The starting design is a nanobody of 124 residues set against a carrier domain-containing protein from Planctomycetia.

Target sequence: MRTTDELLEALGNVVRQTFPDRDFPDSVDLDTRAFGDLGLASIDLVVLAERLDAHFGRRLPFGVFLKGLRDRGAEDLSLGDLVAFLQQHAG

Starting nanobody: QVQLVESVGGLVQPGDSLRLSCAASGPDVEINFWAWFRQVPGKEREFVSHILSEPLINYADSVEGRFTISRDSAKRTVYLQMNTLAPEDTAAYYCAAYSFSDDDDDDYKRYLSWGQGTLVTVSS

Numbering runs sequentially along each chain, not by an antibody scheme. All structures here are computed, and so are the effects on binding; nothing is measured.

The binder's CDR3 lies across the target's helices: Y98 and F100 cover a nonpolar patch of target I43, V46, F62 and L66, while Y108 rests on the target's R59–P61 loop. Binder R110 and D102 form salt bridges. In CDR1, F33 meets target S42 and L66, and E30 pairs with target K67 and R70. CDR2 reaches the target's F35 and A74–D76 loop, and framework residues F37 and F47 touch target I43 and A41. Each design makes one or more swaps in the incumbent, the best binder so far.

Q: Does R110M, in CDR3, compromise predicted recognition of the target?

A: Yes, predicted recognition suffers, and the starting design stays. R110 forms salt bridges with target E50 and D53 and hydrogen-bonds to the backbone of target L60. Methionine has length but neither charge nor a hydrogen-bond donor, which may be why the variant cannot be placed reliably.

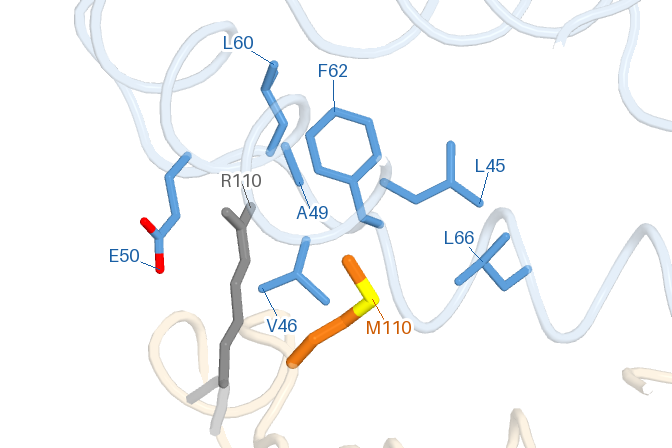
R110M near target E50 and L60, with the old side chain gray, the new one orange and target residues blue. Here and below, any dashes link polar atoms that lie close in one sampled model; only those that persist from model to model count as bonds in the text.

Q: Is the L56Y variant, altered in CDR2, predicted to bind better or worse than the incumbent?

A: Worse, by prediction, so leucine stays. L56 nestles between the target's F35 and A74–D76 loop. With tyrosine the complex has no dependable arrangement; a rigid ring may fit this niche poorly.

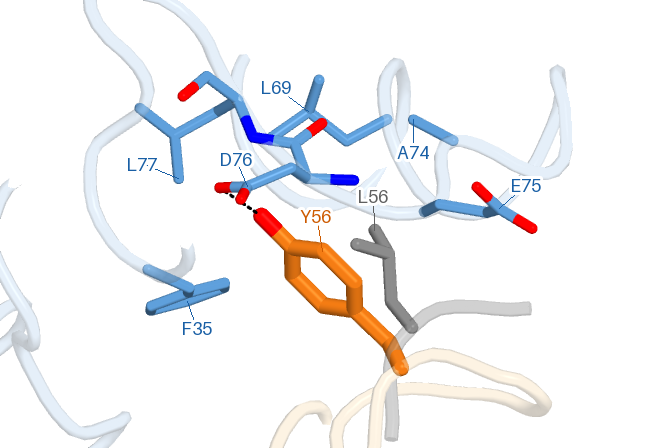
L56Y beside target F35 and A74–D76.

Q: Would L56M be expected to bind less well than the incumbent?

A: No, better binding is expected, and this becomes the incumbent. Methionine keeps leucine's partners and also reaches target L69, plausibly because it is unbranched and flexible. Elsewhere, binder R71 no longer sits close to the like-charged target R70.

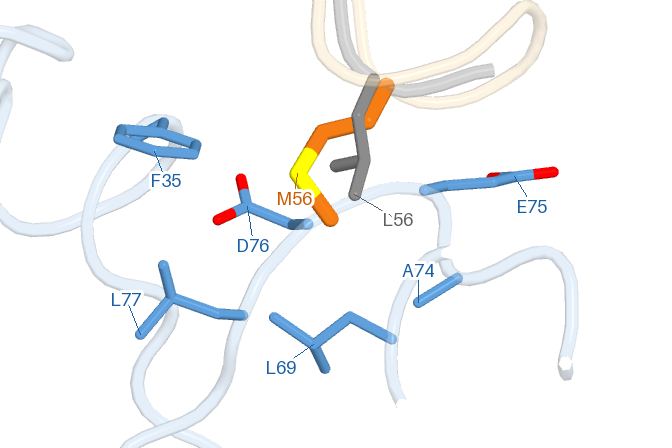
L56M among target F35, L69 and A74–D76.

Q: With F33D in CDR1 and D102E and R110G in CDR3, would the modelled binder hold on more firmly?

A: No, far less firmly in the prediction, and the swaps are dropped. F33D puts a charge where a ring meets target F35, L45 and L66. D102E lengthens the partner of target K67, and R110G removes the bridges to target E50 and D53. No trustworthy placement emerges, and the blame cannot be divided.

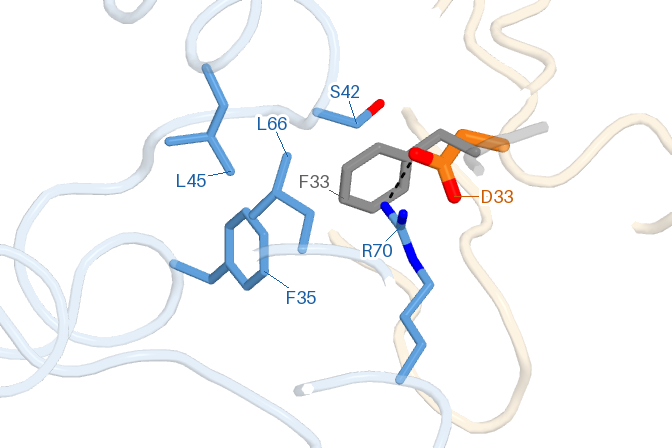
F33D near target F35, S42, L45 and L66.

Q: Is predicted binding lower or higher after S53W, in CDR2?

A: Lower, as modelled, and the incumbent stands. Serine only grazes the target, whereas tryptophan lies against target L69 and R70 and hydrogen-bonds to the backbone of A74. But binder F33, P55 and M56 lose touch with target F35, G73 and L69, respectively. The ring's gains seem to come at its neighbours' expense.

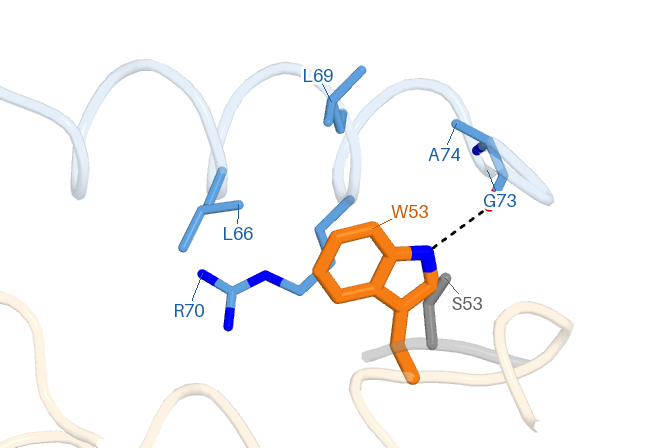
S53W beside target L69, R70 and A74.

Q: How would M56W change the interaction?

A: It is predicted to weaken it greatly, so methionine stays. Tryptophan reaches target L45 and L77 but gives up A74 and D76, while binder F33 and N58 come away from target F35. Together with the tyrosine result, this suggests that the niche suits a pliable chain over a bulky ring.

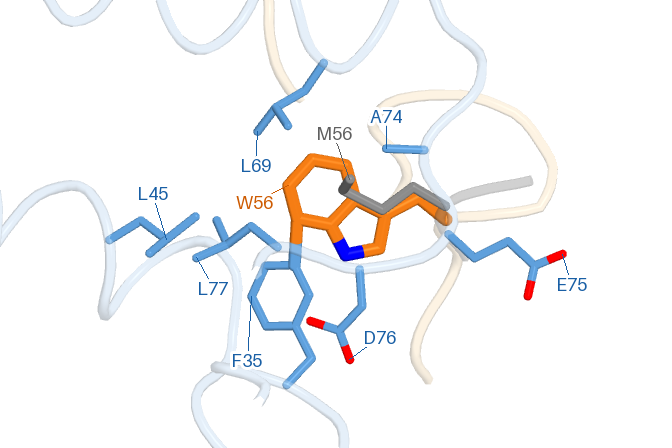
M56W among target F35, L45, L69 and L77.

Q: Do F33M, S53W and Y98N, one in each CDR, compromise predicted recognition?

A: No, predicted recognition improves, and all three enter the incumbent. M33 keeps the ring's contacts with target S42, L45 and L66, while binder L52 picks up target F35. W53 again meets target L69, R70 and A74. N98 still touches target I43 and V46, and its amide suits the polar target S42, with hydrogen bonds forming to both side chain and backbone. No swap earns sole credit, but since S53W alone does worse, its companions evidently matter.

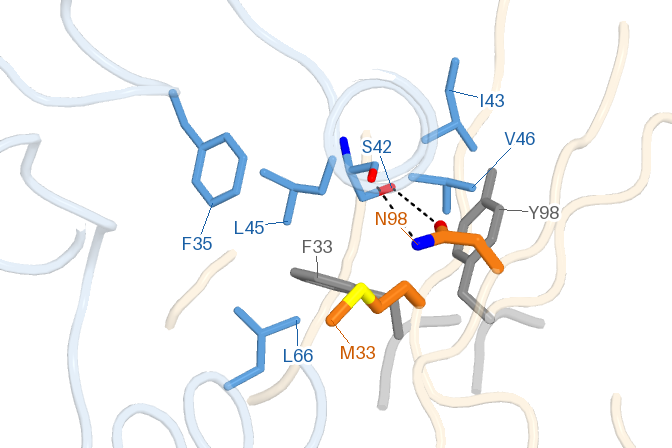
F33M and Y98N around target S42, I43, V46 and L66.

Q: Is the A35L variant, altered in CDR1, predicted to bind better or worse than the incumbent?

A: Far worse, the prediction says, and alanine is kept. A35 sits just at the edge of target S42 and I43. With leucine the binder finds no convincing position, perhaps because there is room for little beyond a methyl group.

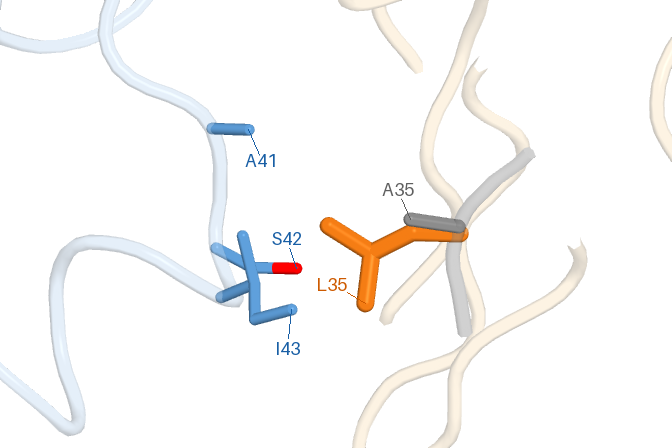
A35L near target A41, S42 and I43.

Q: Would W53T be expected to bind less well than the incumbent?

A: Yes, weaker binding is predicted, so tryptophan stays. Threonine still touches target R70 but loses L69 and the hydrogen bond to A74. Alongside binder M33 and N98, the large ring appears useful, although it is a liability in the earlier setting.

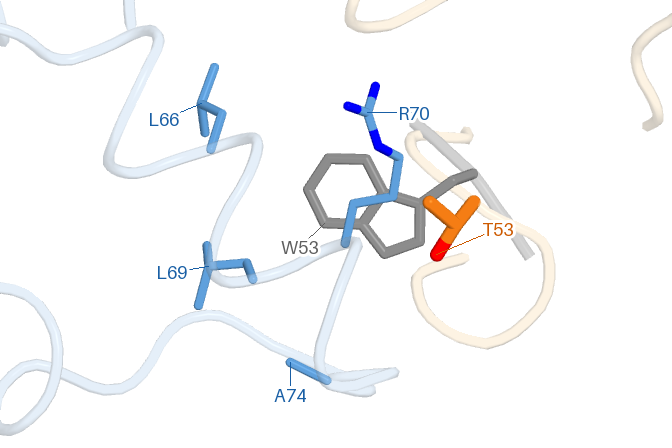
W53T beside target L69, R70 and A74.

Q: With Y108W in CDR3, would the modelled binder hold on more firmly?

A: No, the modelled hold is much weaker, and tyrosine remains. Y108 lies against target R59; tryptophan instead settles among target L45, V46, F62 and L66. Binder N98 loses target I43, V46 and its hydrogen bond to the S42 backbone. The larger ring seems to rearrange the interface, and new salt bridges do not compensate.

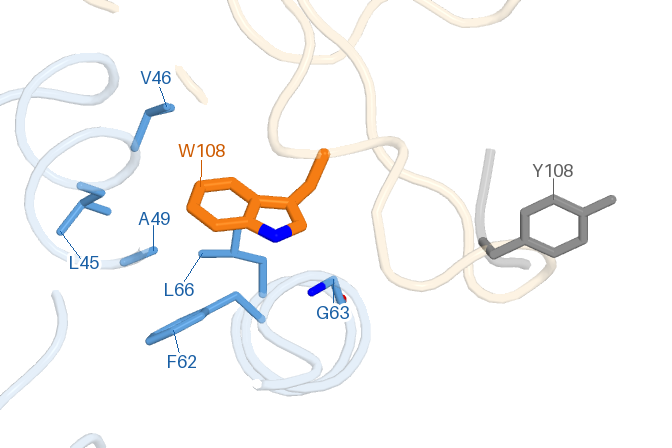
Y108W near target L45, V46, F62 and L66, with the old binder laid onto the new pose.

Q: Is predicted binding lower or higher after N32D, in CDR1?

A: Higher, as computed, and D32 joins the incumbent. Neither side chain keeps a lasting contact with the target, so the contacts do not explain the gain. A distant attraction to target R70 is conceivable, but only a guess.

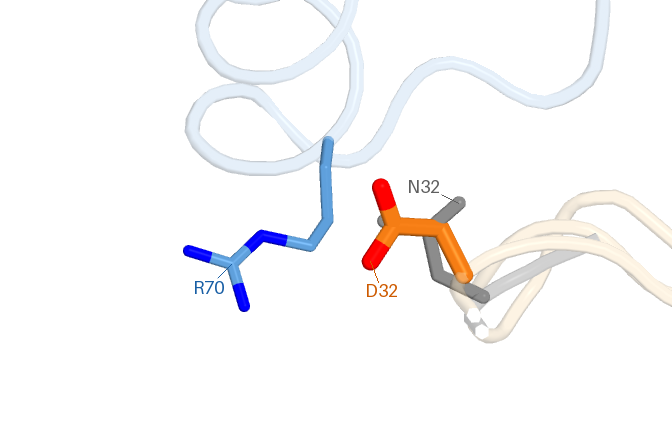
N32D with target R70.

Q: How would S101D, D103G and D106G, all in CDR3, change the interaction?

A: The prediction shows little change, and the incumbent is kept. S101 and D106 only brush target G63 and R59, D103 has no regular partner, and none of the replacements engages the target. Binder D102 gains hydrogen bonds to the backbone of target G63 and V64, with no net benefit.

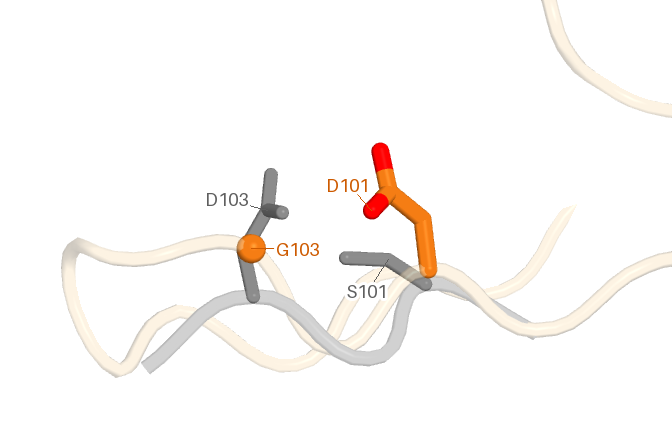
S101D and D103G, with no target residue close enough to be drawn.

Q: Do P55A and M56H in CDR2, with Y108V in CDR3, compromise predicted recognition?

A: Yes, severely in the prediction, and none is retained. P55 rests on target G73 and E75, M56 fills the niche by target F35, and Y108 covers target R59–P61. The swaps disturb both flanks of the interface, and the binder's placement becomes uncertain; their separate costs are unknown.

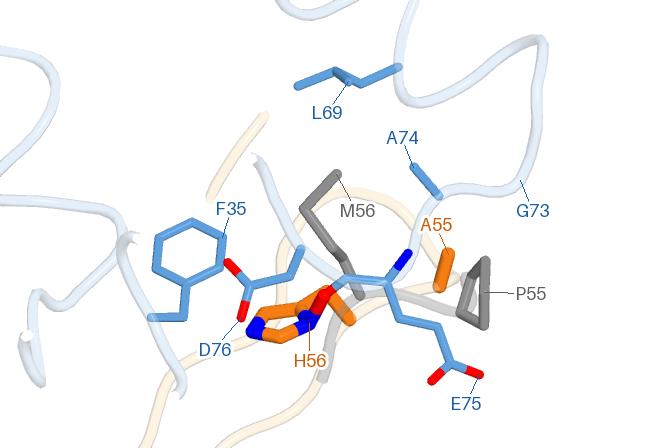
M56H and P55A near target F35 and G73–D76.

Q: Is the variant with W53T, N98Y and the CDR3 swap Y111D predicted to bind better or worse than the incumbent?

A: Far worse, by prediction, so it is set aside. T53 still touches target R70, but Y98 keeps only target V46, losing I43 and the hydrogen bonds to S42. Y111 skims target V46, whereas D111 brings a negative charge near target E50. Lost bonds and repulsion could both contribute.

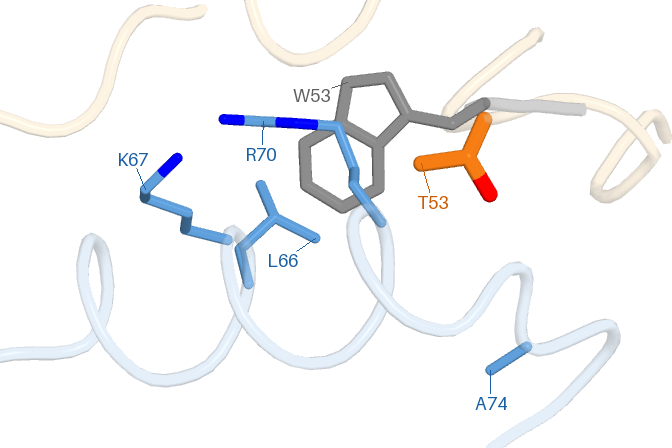
W53T near target L66, K67, R70 and A74.

Q: Would D103G alone be expected to bind less well than the incumbent?

A: Yes, much weaker binding is predicted, and aspartate stays. Neither residue holds the target directly, yet binder N98 loses its hydrogen bonds to target S42. Glycine may alter the shape of CDR3, but the same swap is tolerated alongside S101D and D106G, so any such effect depends on context.

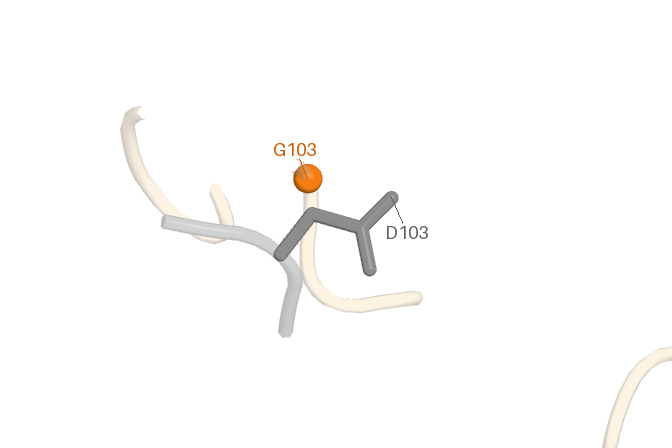
D103G, with no target residue near enough to be drawn.

Q: With N58E in CDR2, plus D102Y and R110H, would the modelled binder hold on more firmly?

A: No, far less firmly as modelled, and the incumbent stands. E58 gains a closer contact with target F35 but approaches the like-charged D76. Y102 keeps target V64 and loses G63. The shorter H110 retains only target A49, forfeiting the salt bridges, and binder N98 again loses its bonds to target S42. Any of these may contribute.

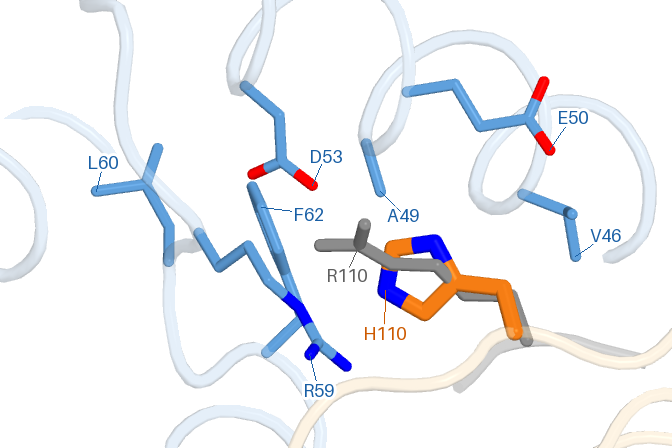
R110H near target A49, E50, D53 and L60.

Q: Is predicted binding lower or higher after Y108A?

A: Much lower, as computed, so tyrosine is kept. The backbone hydrogen bond to target R59 survives, but alanine cannot cover target R59, L60 and P61, and binder N98 loses a bond to target S42. Since tryptophan also fares badly, fit seems to count for more than bulk.

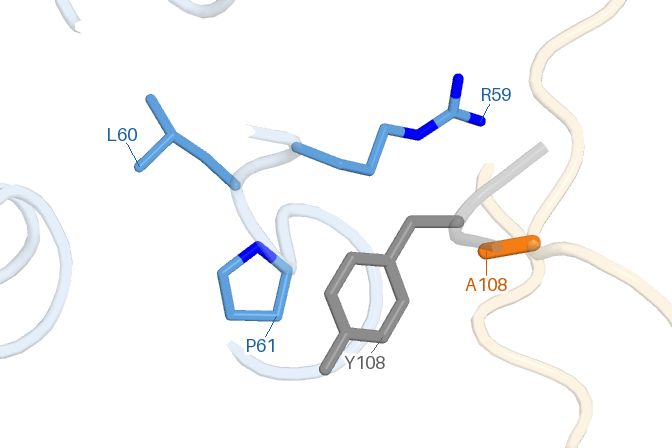
Y108A beside target R59, L60 and P61.

Q: How would P55G change the interaction?

A: It is expected to weaken it sharply, and proline remains. Its ring leans on target G73 and E75, while glycine makes no lasting contact. Binder N98 and Y108 also lose contacts, so proline may brace CDR2 and help seat the whole binder.

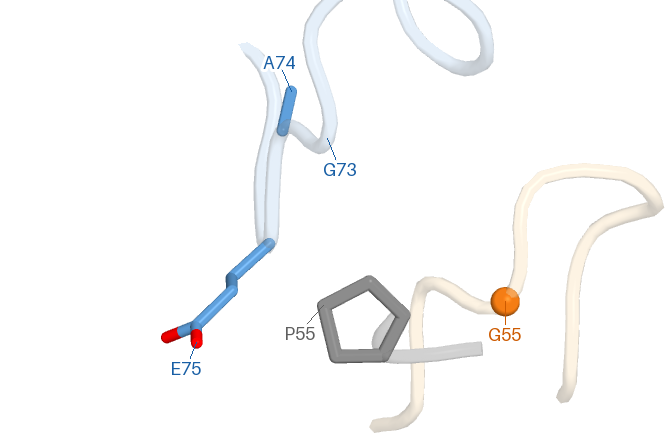
P55G beside target G73, A74 and E75.

The best design overall is the incumbent carrying N32D, F33M, S53W, L56M and Y98N. It is predicted to bind far better than the start, with a confidently modelled interface.

Final nanobody: QVQLVESVGGLVQPGDSLRLSCAASGPDVEIDMWAWFRQVPGKEREFVSHILWEPMINYADSVEGRFTISRDSAKRTVYLQMNTLAPEDTAAYYCAANSFSDDDDDDYKRYLSWGQGTLVTVSS

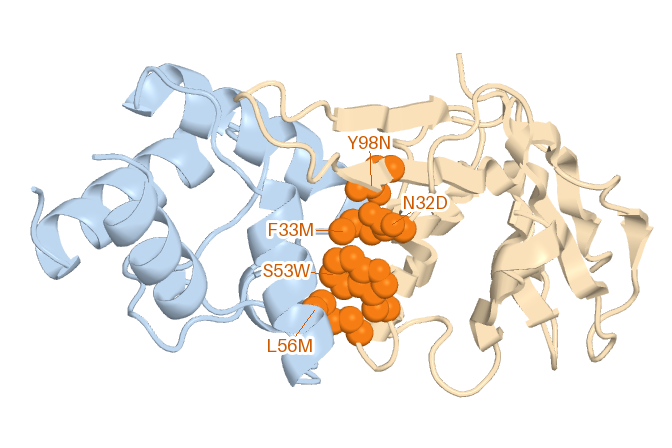
The whole final complex, with the target pale blue, the binder pale orange and side chains that differ from the start as orange spheres.

What, then, does this target want? The predictions favor nonpolar cover for its I43, L45, V46, F62 and L66, supplied largely by binder F100, M33 and framework aromatics, with hydrogen bonds from binder H50 and N98 to target S42. On one flank they favor arginine at binder position 110, facing target E50 and D53, and tyrosine at 108, over target R59–P61. On the other they favor flexible methionine at 56 beside target F35, proline at 55, and tryptophan at 53 when M33 and N98 accompany it. Aspartate is preferred at 32 and best kept at 103, though neither steadily touches the target.

The predictions argue against large rings at binder position 56, extra bulk at 35, glycine at 55, shrinking or enlarging 108, and removing the charge at 110. Less certainly, they discourage new acidic side chains near target E50 and D76. An added contact helps only if the rest of the interface can stay seated around it.